# Reshaping an antibody against an HxlR-family regulator

A lone tyrosine, the only aromatic residue of the site, stood on a helix among aliphatic, polar and acidic neighbours. It belonged to the target, a bacterial transcriptional regulator of the HxlR family, and the binder was an antibody Fv. All structures here were generated by a model, and all effects on binding were predicted from them rather than measured.

Target sequence: MKKEDSTNSINKEFLHRVCKLNEGLDLISGRWKGIILIYISENINRFSLLKLALSDKITDQTLGRQLKELEKTNLIEKTFIPGFPARVDYNLTAAGAALLPILVTLDQWAEDHYPEKNDEKS

Starting antibody: VH: QVQLVQSGAEVKKPGSSVKVSCKASGGNSAVPRDSWVRQAPGQGLEYLGYIYLIAGITRYNQKFKGRVTITADKSTSTAYMELSSLRSEDTAVYYCARDASLLRPYGLFHYWGQGTMVTVSS VL: DVVMTQSPLSLPVTLGQPASISCRSSQSLVDRYGDNNLYWFQQRPGQSPRRLIYKASDLDSGVPDRFSGSGSGTDFTLKISRVEAEDVGVYYCMQTLQSPPTFGQGTKLEIK

In silico complex, binder last:
Amino acid sequence: MKKEDSTNSINKEFLHRVCKLNEGLDLISGRWKGIILIYISENINRFSLLKLALSDKITDQTLGRQLKELEKTNLIEKTFIPGFPARVDYNLTAAGAALLPILVTLDQWAEDHYPEKNDEKS
Amino acid sequence: QVQLVQSGAEVKKPGSSVKVSCKASGGNSAVPRDSWVRQAPGQGLEYLGYIYLIAGITRYNQKFKGRVTITADKSTSTAYMELSSLRSEDTAVYYCARDASLLRPYGLFHYWGQGTMVTVSS
Amino acid sequence: DVVMTQSPLSLPVTLGQPASISCRSSQSLVDRYGDNNLYWFQQRPGQSPRRLIYKASDLDSGVPDRFSGSGSGTDFTLKISRVEAEDVGVYYCMQTLQSPPTFGQGTKLEIK
């Protein structure tokens, strides 16, 4: 009974030792976090702007959750802009900004190795 | 919002090289990509290659492999295109273009420089 | 390389009349998200190219609404509902789905 938990603990510790890669991938996991970071870097950096850019592909609840998770992991931060109405601007942290070259490199790698196929023949 | 200013016209002899600069101002993108396109007198547009300034990643049109080199100085937001082993058919206006966003298809080829005339004659 | 073929190559038009420019690609420009990777550029005499349309039909900010794009797959059309004097120039289609990006030959629009 305890052996199953002990085995899981050993495997988890091994993965932590081998793989900061896994921790990094978890920070940007899912279909939304990478693209949100890119949008914020391009000054699409308020909830309403992000929602418009992602359109009907994402719900308000999901977008809100993704932003909270990115803030919790210190990849983005908020700035409160007083006024009527008040608003929140999102900005990349130093850690978030340091991810941008990595994301661009990943995007280029995917384009090089998984180009759009030609389904139609002449 | 983004302005691209290119270096001045050049007259070159066959067999030499030319290096054209493209300096960006007024933008705030953290992931700028600059592309190079040329236009021979009275002719259409021809793509040369691009650079992601933040990552230094380049890709070239295979037609120009070995003759075109694209570099950047991200601290000055300046891209450079060098074309070597010049021939009379390389006489053209050379344009730089900057993407508005990494995200495709929306972002590509949005801002254009004024062009640089390169004349290759003996 | 993807070949982009425009027609007509020369398009004389009377002021106030519609204009239509065709662009055909040698292969489909639809990506896996269903978007057409097709652009239209305008180059006025003596000027740099200006992007008018992306995604085959999406108009860039600041482009007059008399311009419209349509089509999907391999066949695309740029339309000007009422040609104005400022519309004189050469119009290019471009694809970005396959590397390298490639342009059509251009269509020279003139007022007759």

Numbering runs sequentially along each chain. Antibody residues carry the label VH or VL, and all others belong to the target. Each step modified the running best, initially the starting antibody, which could not be placed on the target with confidence.

## Step 1: serine in place of VH Ala100

Adding a hydroxyl at this CDR-H3 position made no appreciable difference in silico. Neither version had a reliable binding orientation, so there were no contacts to compare. Alanine stayed.

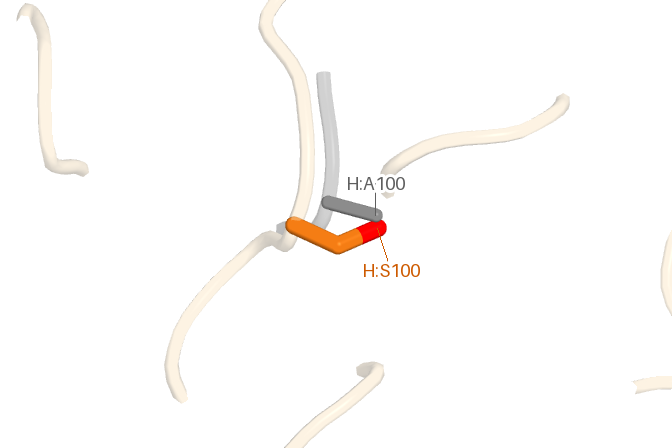
Serine (orange) in place of VH Ala100 (gray), with no target residue (blue in other close-ups) near enough to draw. Here and below, any dashes link polar atoms that lie close in one sampled model; the description keeps to bonds found in a majority of the models.

## Step 2: phenylalanine in place of VH Leu103

With phenylalanine here in CDR-H3, the antibody was expected to be a stronger binder, and it became the running best. A well-defined complex emerged, with the ring resting against the target's Ile35, Ile38 and Tyr39. These form a hydrophobic patch on a helix, which a broad aromatic ring probably covered more fully than leucine could.

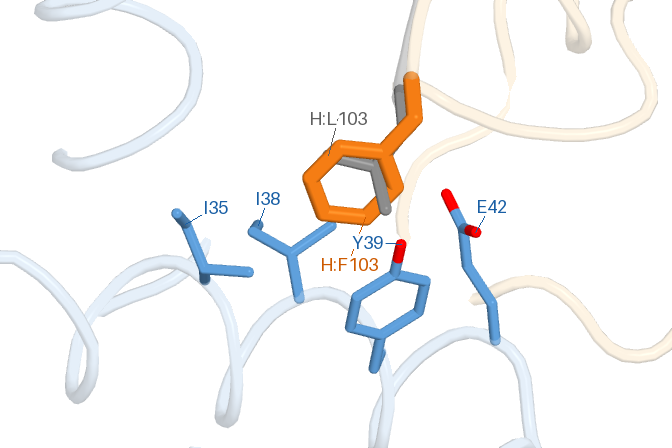
Phenylalanine in place of VH Leu103, with target Ile35, Ile38, Tyr39 and Glu42.

## Step 3: phenylalanine in place of VH Ile57

This CDR-H2 mutation was expected to hurt badly and was discarded. Isoleucine had nestled against Val104, Thr105 and Gln108 on a target helix, whereas the variant had no dependable placement. The ring may have been too large for a space that suited a compact, branched side chain.

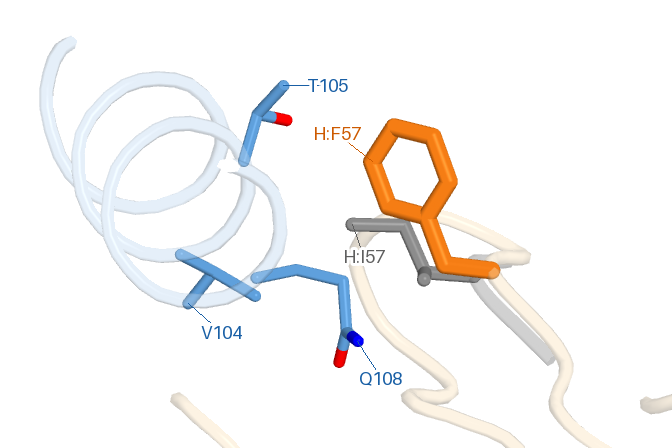
Phenylalanine in place of VH Ile57, with target Val104, Thr105 and Gln108.

## Step 4: aspartate in place of VL Gln27

Aspartate in CDR-L1 left predicted binding about level and was not kept. Glutamine had lain against Asp119 and hydrogen-bonded to its backbone, while the shorter aspartate only grazed Lys117. A hydrogen bond from VL Gln98 to the Glu116 backbone also disappeared. These bonds to the target's C-terminal tail apparently contributed little.

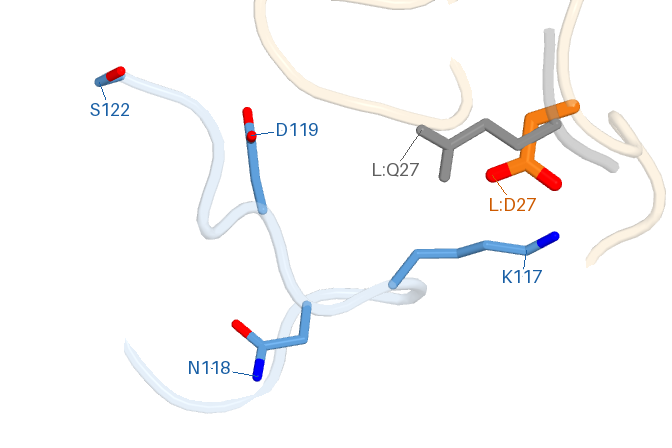
Aspartate in place of VL Gln27, with target Lys117, Asn118, Asp119 and Ser122.

## Step 5: arginine in place of VL Ser28

Arginine at the next CDR-L1 position was expected neither to help nor to hurt. Serine had brushed Asp119, and the longer side chain reached Ser122, the target's last residue. Chain ends are often mobile, which could explain why that contact brought no benefit. Serine remained.

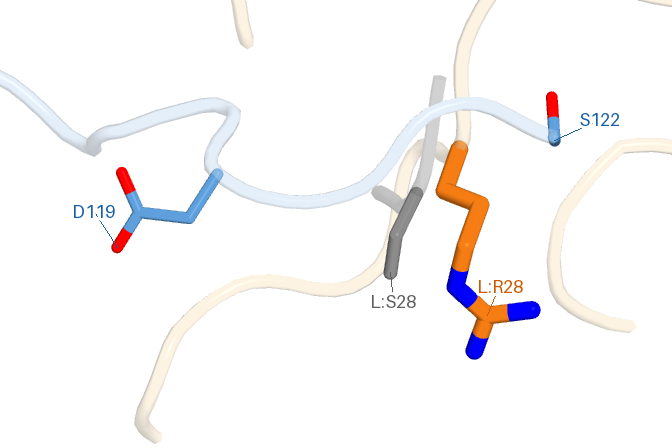
Arginine in place of VL Ser28, with target Asp119 and Ser122.

## Step 6: histidine in place of VH Tyr50

This CDR-H2 variant roughly matched the running best in silico and did not replace it. Histidine preserved tyrosine's hydrogen bond to Gln108 but not its packing there. Nearby, VH Tyr52 gained a hydrogen bond to Asp107 and contact with Gln108, and VH Arg59 settled against Asp112, while VH Ile57 left Val104. The gains and losses may have cancelled.

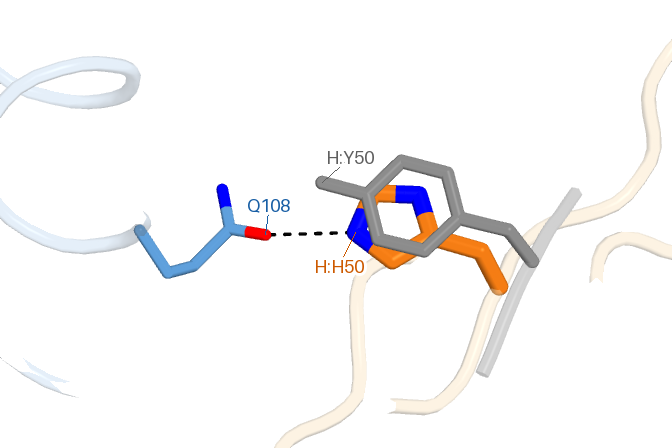
Histidine in place of VH Tyr50, with target Gln108.

## Step 7: leucine, methionine, valine and arginine in place of VH Ala30, Tyr52, Ile57 and Ser101

Together, these mutations across the VH loops were expected to give a much weaker binder, and all were dropped. Previously, VH Ala30 had shared a backbone-to-backbone hydrogen bond with Ser41, VH Tyr52 and VH Ile57 had both covered Val104, and VH Ser101 had hydrogen-bonded to Glu42. The variant could not be positioned reliably. Thinner packing or crowding by arginine might have been responsible, but no single mutation could be blamed.

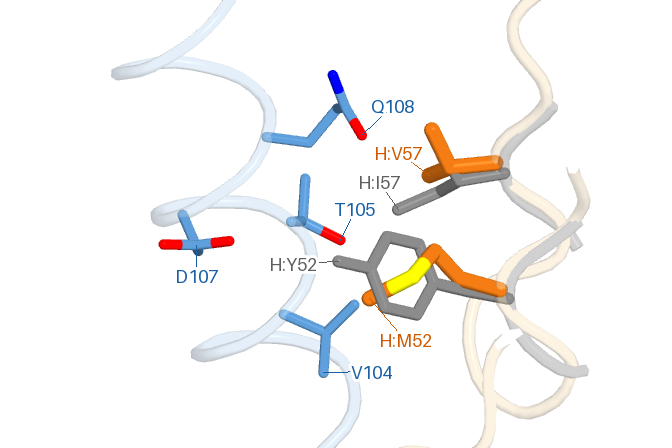
Valine in place of VH Ile57 and methionine in place of VH Tyr52, overlaid on the earlier pose with target Val104, Thr105, Asp107 and Gln108.

## Step 8: leucine in place of VH Ile57

Leucine underperformed isoleucine in silico, so the running best stood. It retained the contact with Gln108 but lost Val104 and Thr105. Since the two side chains are isomers, shape was the likely cause: isoleucine branches closer to the backbone, which seemed to fit this helix surface better.

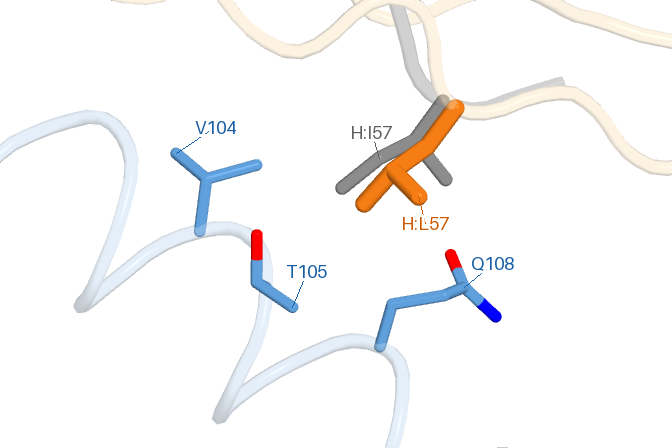
Leucine in place of VH Ile57, with target Val104, Thr105 and Gln108.

## Step 9: serine, aspartate and isoleucine in place of VH Asn28, Leu102 and Phe103, and threonine in place of VL Ser28

This combination was expected to hurt severely and was set aside. In the running best, VH Asn28 had hydrogen-bonded to Asn43, VH Leu102 had leaned on Ile38, and VH Phe103 had covered the patch around Tyr39, while VL Ser28 merely skimmed Asp119. No trustworthy complex remained afterwards. Losing the ring and putting a negative charge near Ile38 and Glu42 were plausible causes, though neither was tested alone.

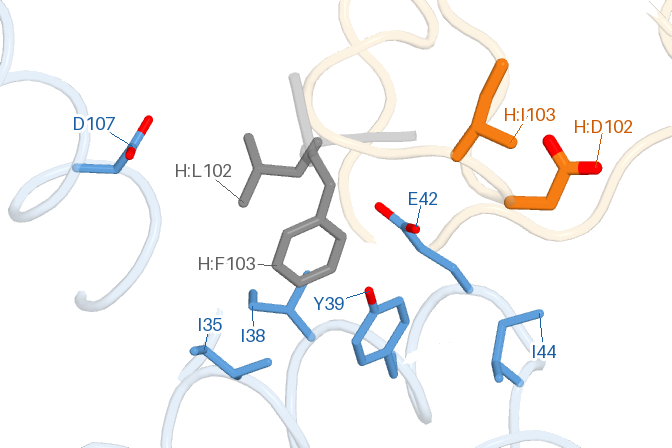
Isoleucine in place of VH Phe103 and aspartate in place of VH Leu102, overlaid on the earlier pose with target Ile35, Ile38, Tyr39 and Glu42.

## Step 10: phenylalanine in place of VH Leu102

A second phenylalanine in CDR-H3 outperformed the running best by a wide margin in silico and was carried forward. Like leucine, it touched Ile38 and made a backbone hydrogen bond to Glu42, but it also reached Val104 and Asp107. The ring thus bridged the two helical stretches of the site, probably filling space that leucine had left open. Meanwhile, VH Tyr52 gained packing against Gln108 and VH Arg59 lost it.

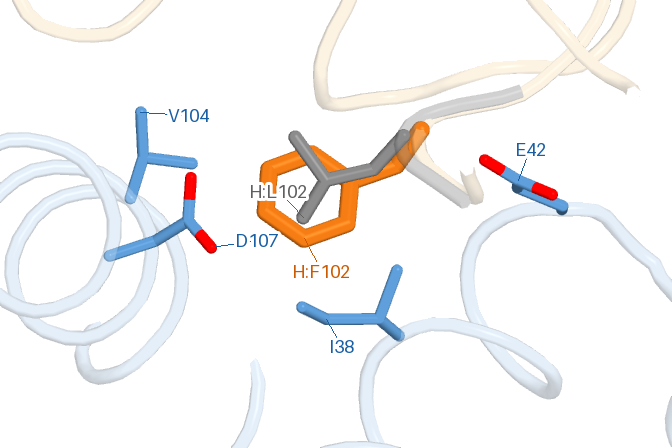
Phenylalanine in place of VH Leu102, with target Ile38, Glu42, Val104 and Asp107.

## Step 11: alanine in place of VL Thr96

Predicted binding hardly moved with alanine in CDR-L3, and threonine was retained. Neither residue engaged the target consistently. Elsewhere, VH Asn28 gained a hydrogen bond to Asn43, while VH Phe102 lost contact with Val104 and VH Arg104 lost its salt bridge to Asp107. These indirect shifts did not clearly explain the level result.

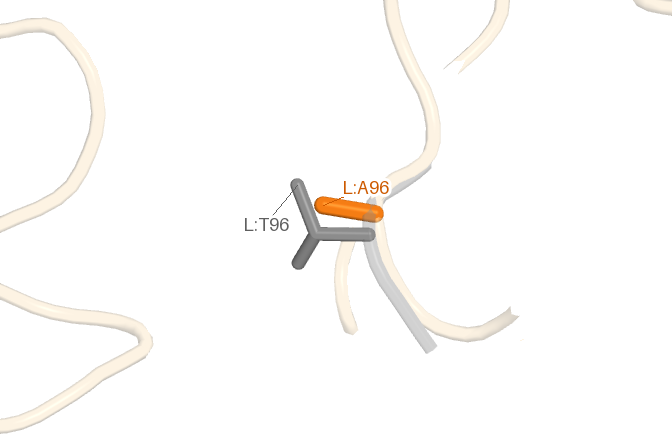
Alanine in place of VL Thr96, with no target residue near enough to draw.

## Step 12: alanine, proline and alanine in place of VH Pro32, Leu53 and His110, and tryptophan in place of VL Asn37

The resulting antibody was expected to be a stronger binder and became the running best, with all four mutations. None of these positions made lasting contact with the target, before or after. Their neighbours changed, however: VH Val31 gained contact with Glu42, and VH Ile54 and VH Ala55 with Val104, while VH Asn28 eased away from Asn43. Proline restricts the backbone, so removing one from CDR-H1 and adding one to CDR-H2 may have reshaped those loops. Even so, only the set as a whole could be credited.

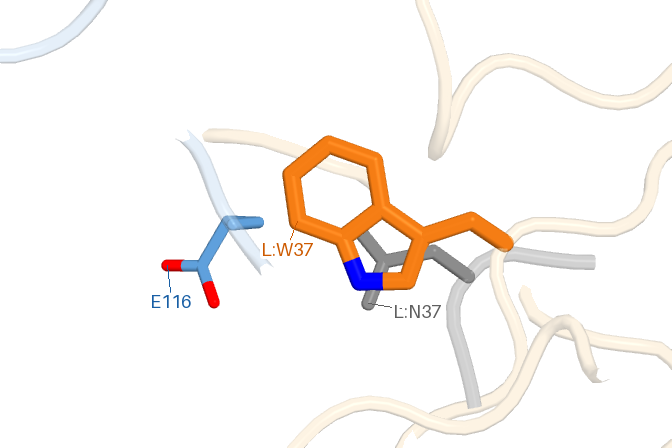
Tryptophan in place of VL Asn37, with target Glu116.

## Step 13: tyrosine in place of VH Val31

Tyrosine in CDR-H1 underperformed heavily in silico and was rejected. Valine had fitted against Glu42, Leu100 and Val104. Tyrosine kept the latter two, reached Ile38 and hydrogen-bonded to Ser41, while VH Phe103 picked up Glu42. However, VH Ile54 came off Val104, and VL Ser28 lost its backbone hydrogen bond to Asn118. The bulky ring may have made its own contacts at the expense of the overall fit.

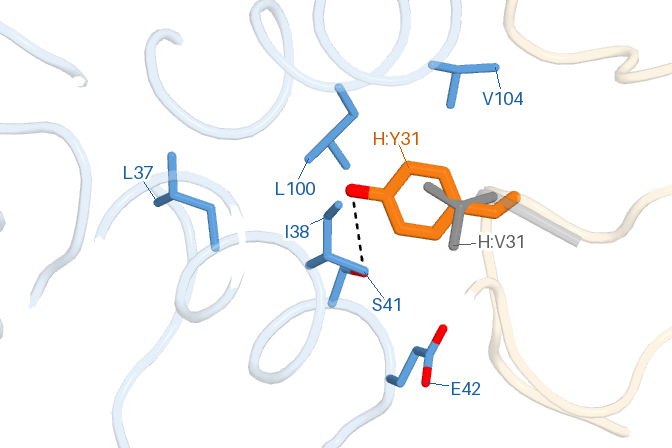
Tyrosine in place of VH Val31, with target Ile38, Ser41, Glu42, Leu100 and Val104.

## Step 14: threonine in place of VH Asn28

This CDR-H1 mutation was expected to have little effect and was not adopted. By now asparagine made only glancing contact with Asn43, and threonine had no persistent partner. There was apparently little to lose at this edge of the interface.

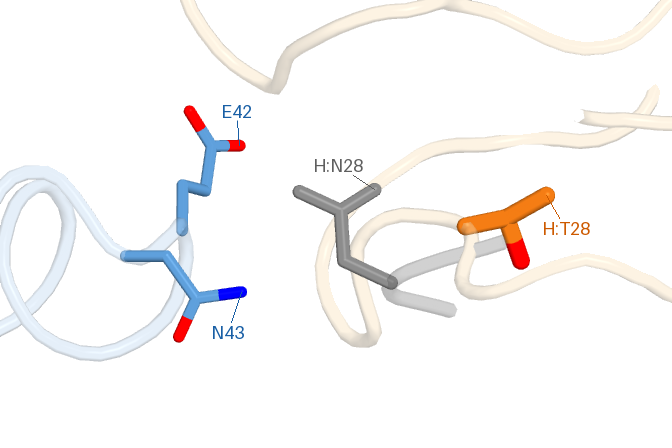
Threonine in place of VH Asn28, with target Glu42 and Asn43.

## Step 15: threonine, arginine, leucine and methionine in place of VH Ser29, Tyr52, Phe103 and Phe109

This variant was expected to be a weaker binder, and the running best stayed. Where VH Tyr52 had rested on Val104 and Gln108, arginine still touched Val104, hydrogen-bonded to Gln108 and formed salt bridges with Asp107 and Glu111. VH Arg33 also paired with Glu111. VH positions 29 and 109 had no stable target contact in either design.

On the other side, VH Leu103 held only Tyr39, giving up Ile35 and Ile38. VH Ser101 lost its hydrogen bond to Glu42, and VH Phe102 left Val104. The new charge pairs seemingly could not offset the poorer CDR-H3 fit, a reading consistent with step 2, although the mutations were not separated here.

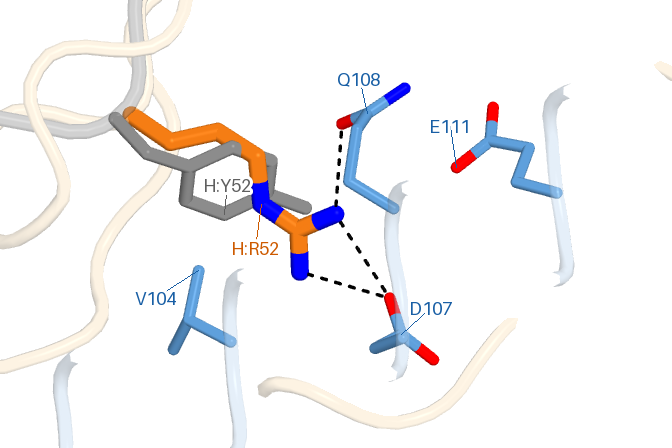
Arginine in place of VH Tyr52, with target Val104, Asp107, Gln108 and Glu111.

## Step 16: lysine, arginine and asparagine in place of VH Asn28, Val31 and Arg104, and histidine in place of VL Val30

These mutations were expected to hurt greatly, and none was kept. The antibody no longer had a credible placement. VH Asn28 and VL Val30 had been marginal contacts, but VH Val31 had sat against Leu100 and Val104, and VH Arg104 had formed salt bridges with Asp107 and Glu111. Forcing a long, charged residue into valine's space while removing those bridges offered a likely, though unproven, explanation.

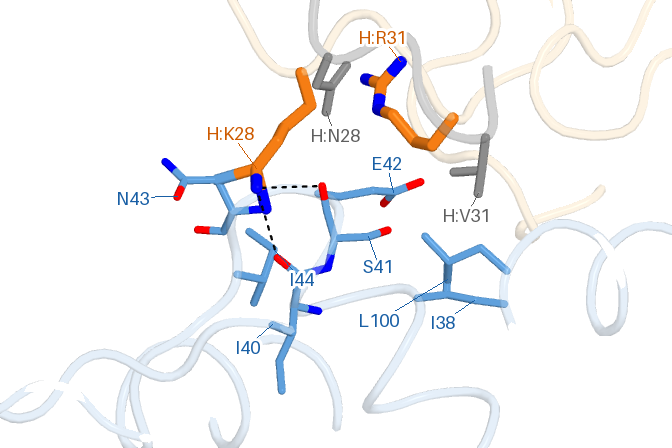
Arginine in place of VH Val31 and lysine in place of VH Asn28, with target Ile38, Ser41, Glu42, Asn43 and Leu100.

## Step 17: leucine, valine, glutamine and asparagine in place of VH Ile54, Ile57, Arg59 and Ser101

In silico, this set greatly underperformed the running best and was discarded. VH Leu54 still touched Leu100 and Pro101, and VH Val57 still touched Thr105 and Gln108, but both lost the isoleucines' hold on Val104. VH Gln59 could not reproduce arginine's salt bridge to Asp112, and VH Asn101 only brushed Glu42, to which serine had hydrogen-bonded. Several modest losses probably added up, though their individual shares were unknown.

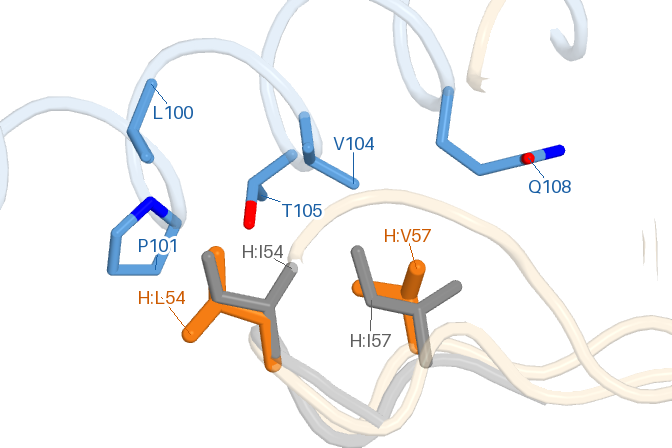
Leucine in place of VH Ile54 and valine in place of VH Ile57, with target Leu100, Pro101, Val104, Thr105 and Gln108.

## The final design

The overall best was the antibody from step 12: VH: QVQLVQSGAEVKKPGSSVKVSCKASGGNSAVARDSWVRQAPGQGLEYLGYIYPIAGITRYNQKFKGRVTITADKSTSTAYMELSSLRSEDTAVYYCARDASFFRPYGLFAYWGQGTMVTVSS VL: DVVMTQSPLSLPVTLGQPASISCRSSQSLVDRYGDNWLYWFQQRPGQSPRRLIYKASDLDSGVPDRFSGSGSGTDFTLKISRVEAEDVGVYYCMQTLQSPPTFGQGTKLEIK

It carried phenylalanine in place of both VH Leu102 and VH Leu103, alanine in place of VH Pro32 and VH His110, proline in place of VH Leu53, and tryptophan in place of VL Asn37. It had a confidently modelled interface and was expected to be a far stronger binder than the starting antibody.

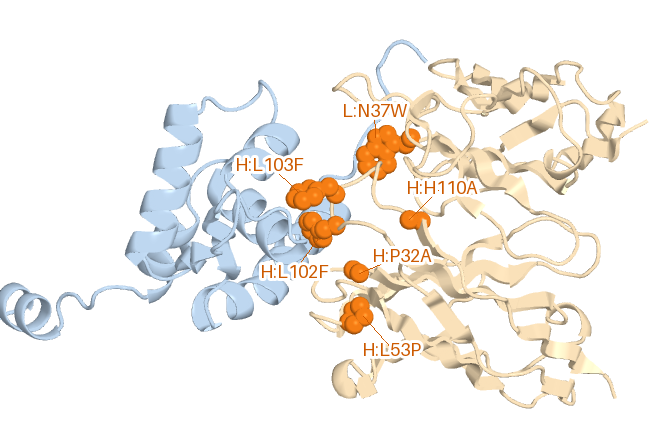
The whole final complex, with the target in pale blue, the antibody in pale orange and the side chains that differ from the start as orange spheres.

## What this target wants from a binder

The predictions favored adjacent aromatic rings in CDR-H3, each supported by a single mutation. VH Phe103 covered Ile35, Ile38 and Tyr39, while VH Phe102 spanned from Ile38 to Val104 and Asp107. Around the target's Val104, they favored a close-fitting, largely nonpolar cluster of VH Val31, VH Tyr52, VH Ile54, VH Ala55 and VH Ile57.

The favored interface bordered this core with complementary polar groups. VH Arg104 offered a positive charge to Asp107 and Glu111, as VH Arg59 did to Asp112. The small VH Ser101 hydrogen-bonded to Glu42, and either tyrosine or histidine at VH position 50 served Gln108. Mutations facing the target's tail changed little, whereas one set of loop mutations outside the direct contacts was expected to help.

The predictions argued against large side chains at VH position 31, replacing the isoleucine at VH position 57 even with its isomer, and giving up either CDR-H3 ring. Extra hydrogen bonds and salt bridges did not rescue designs whose core packing had loosened.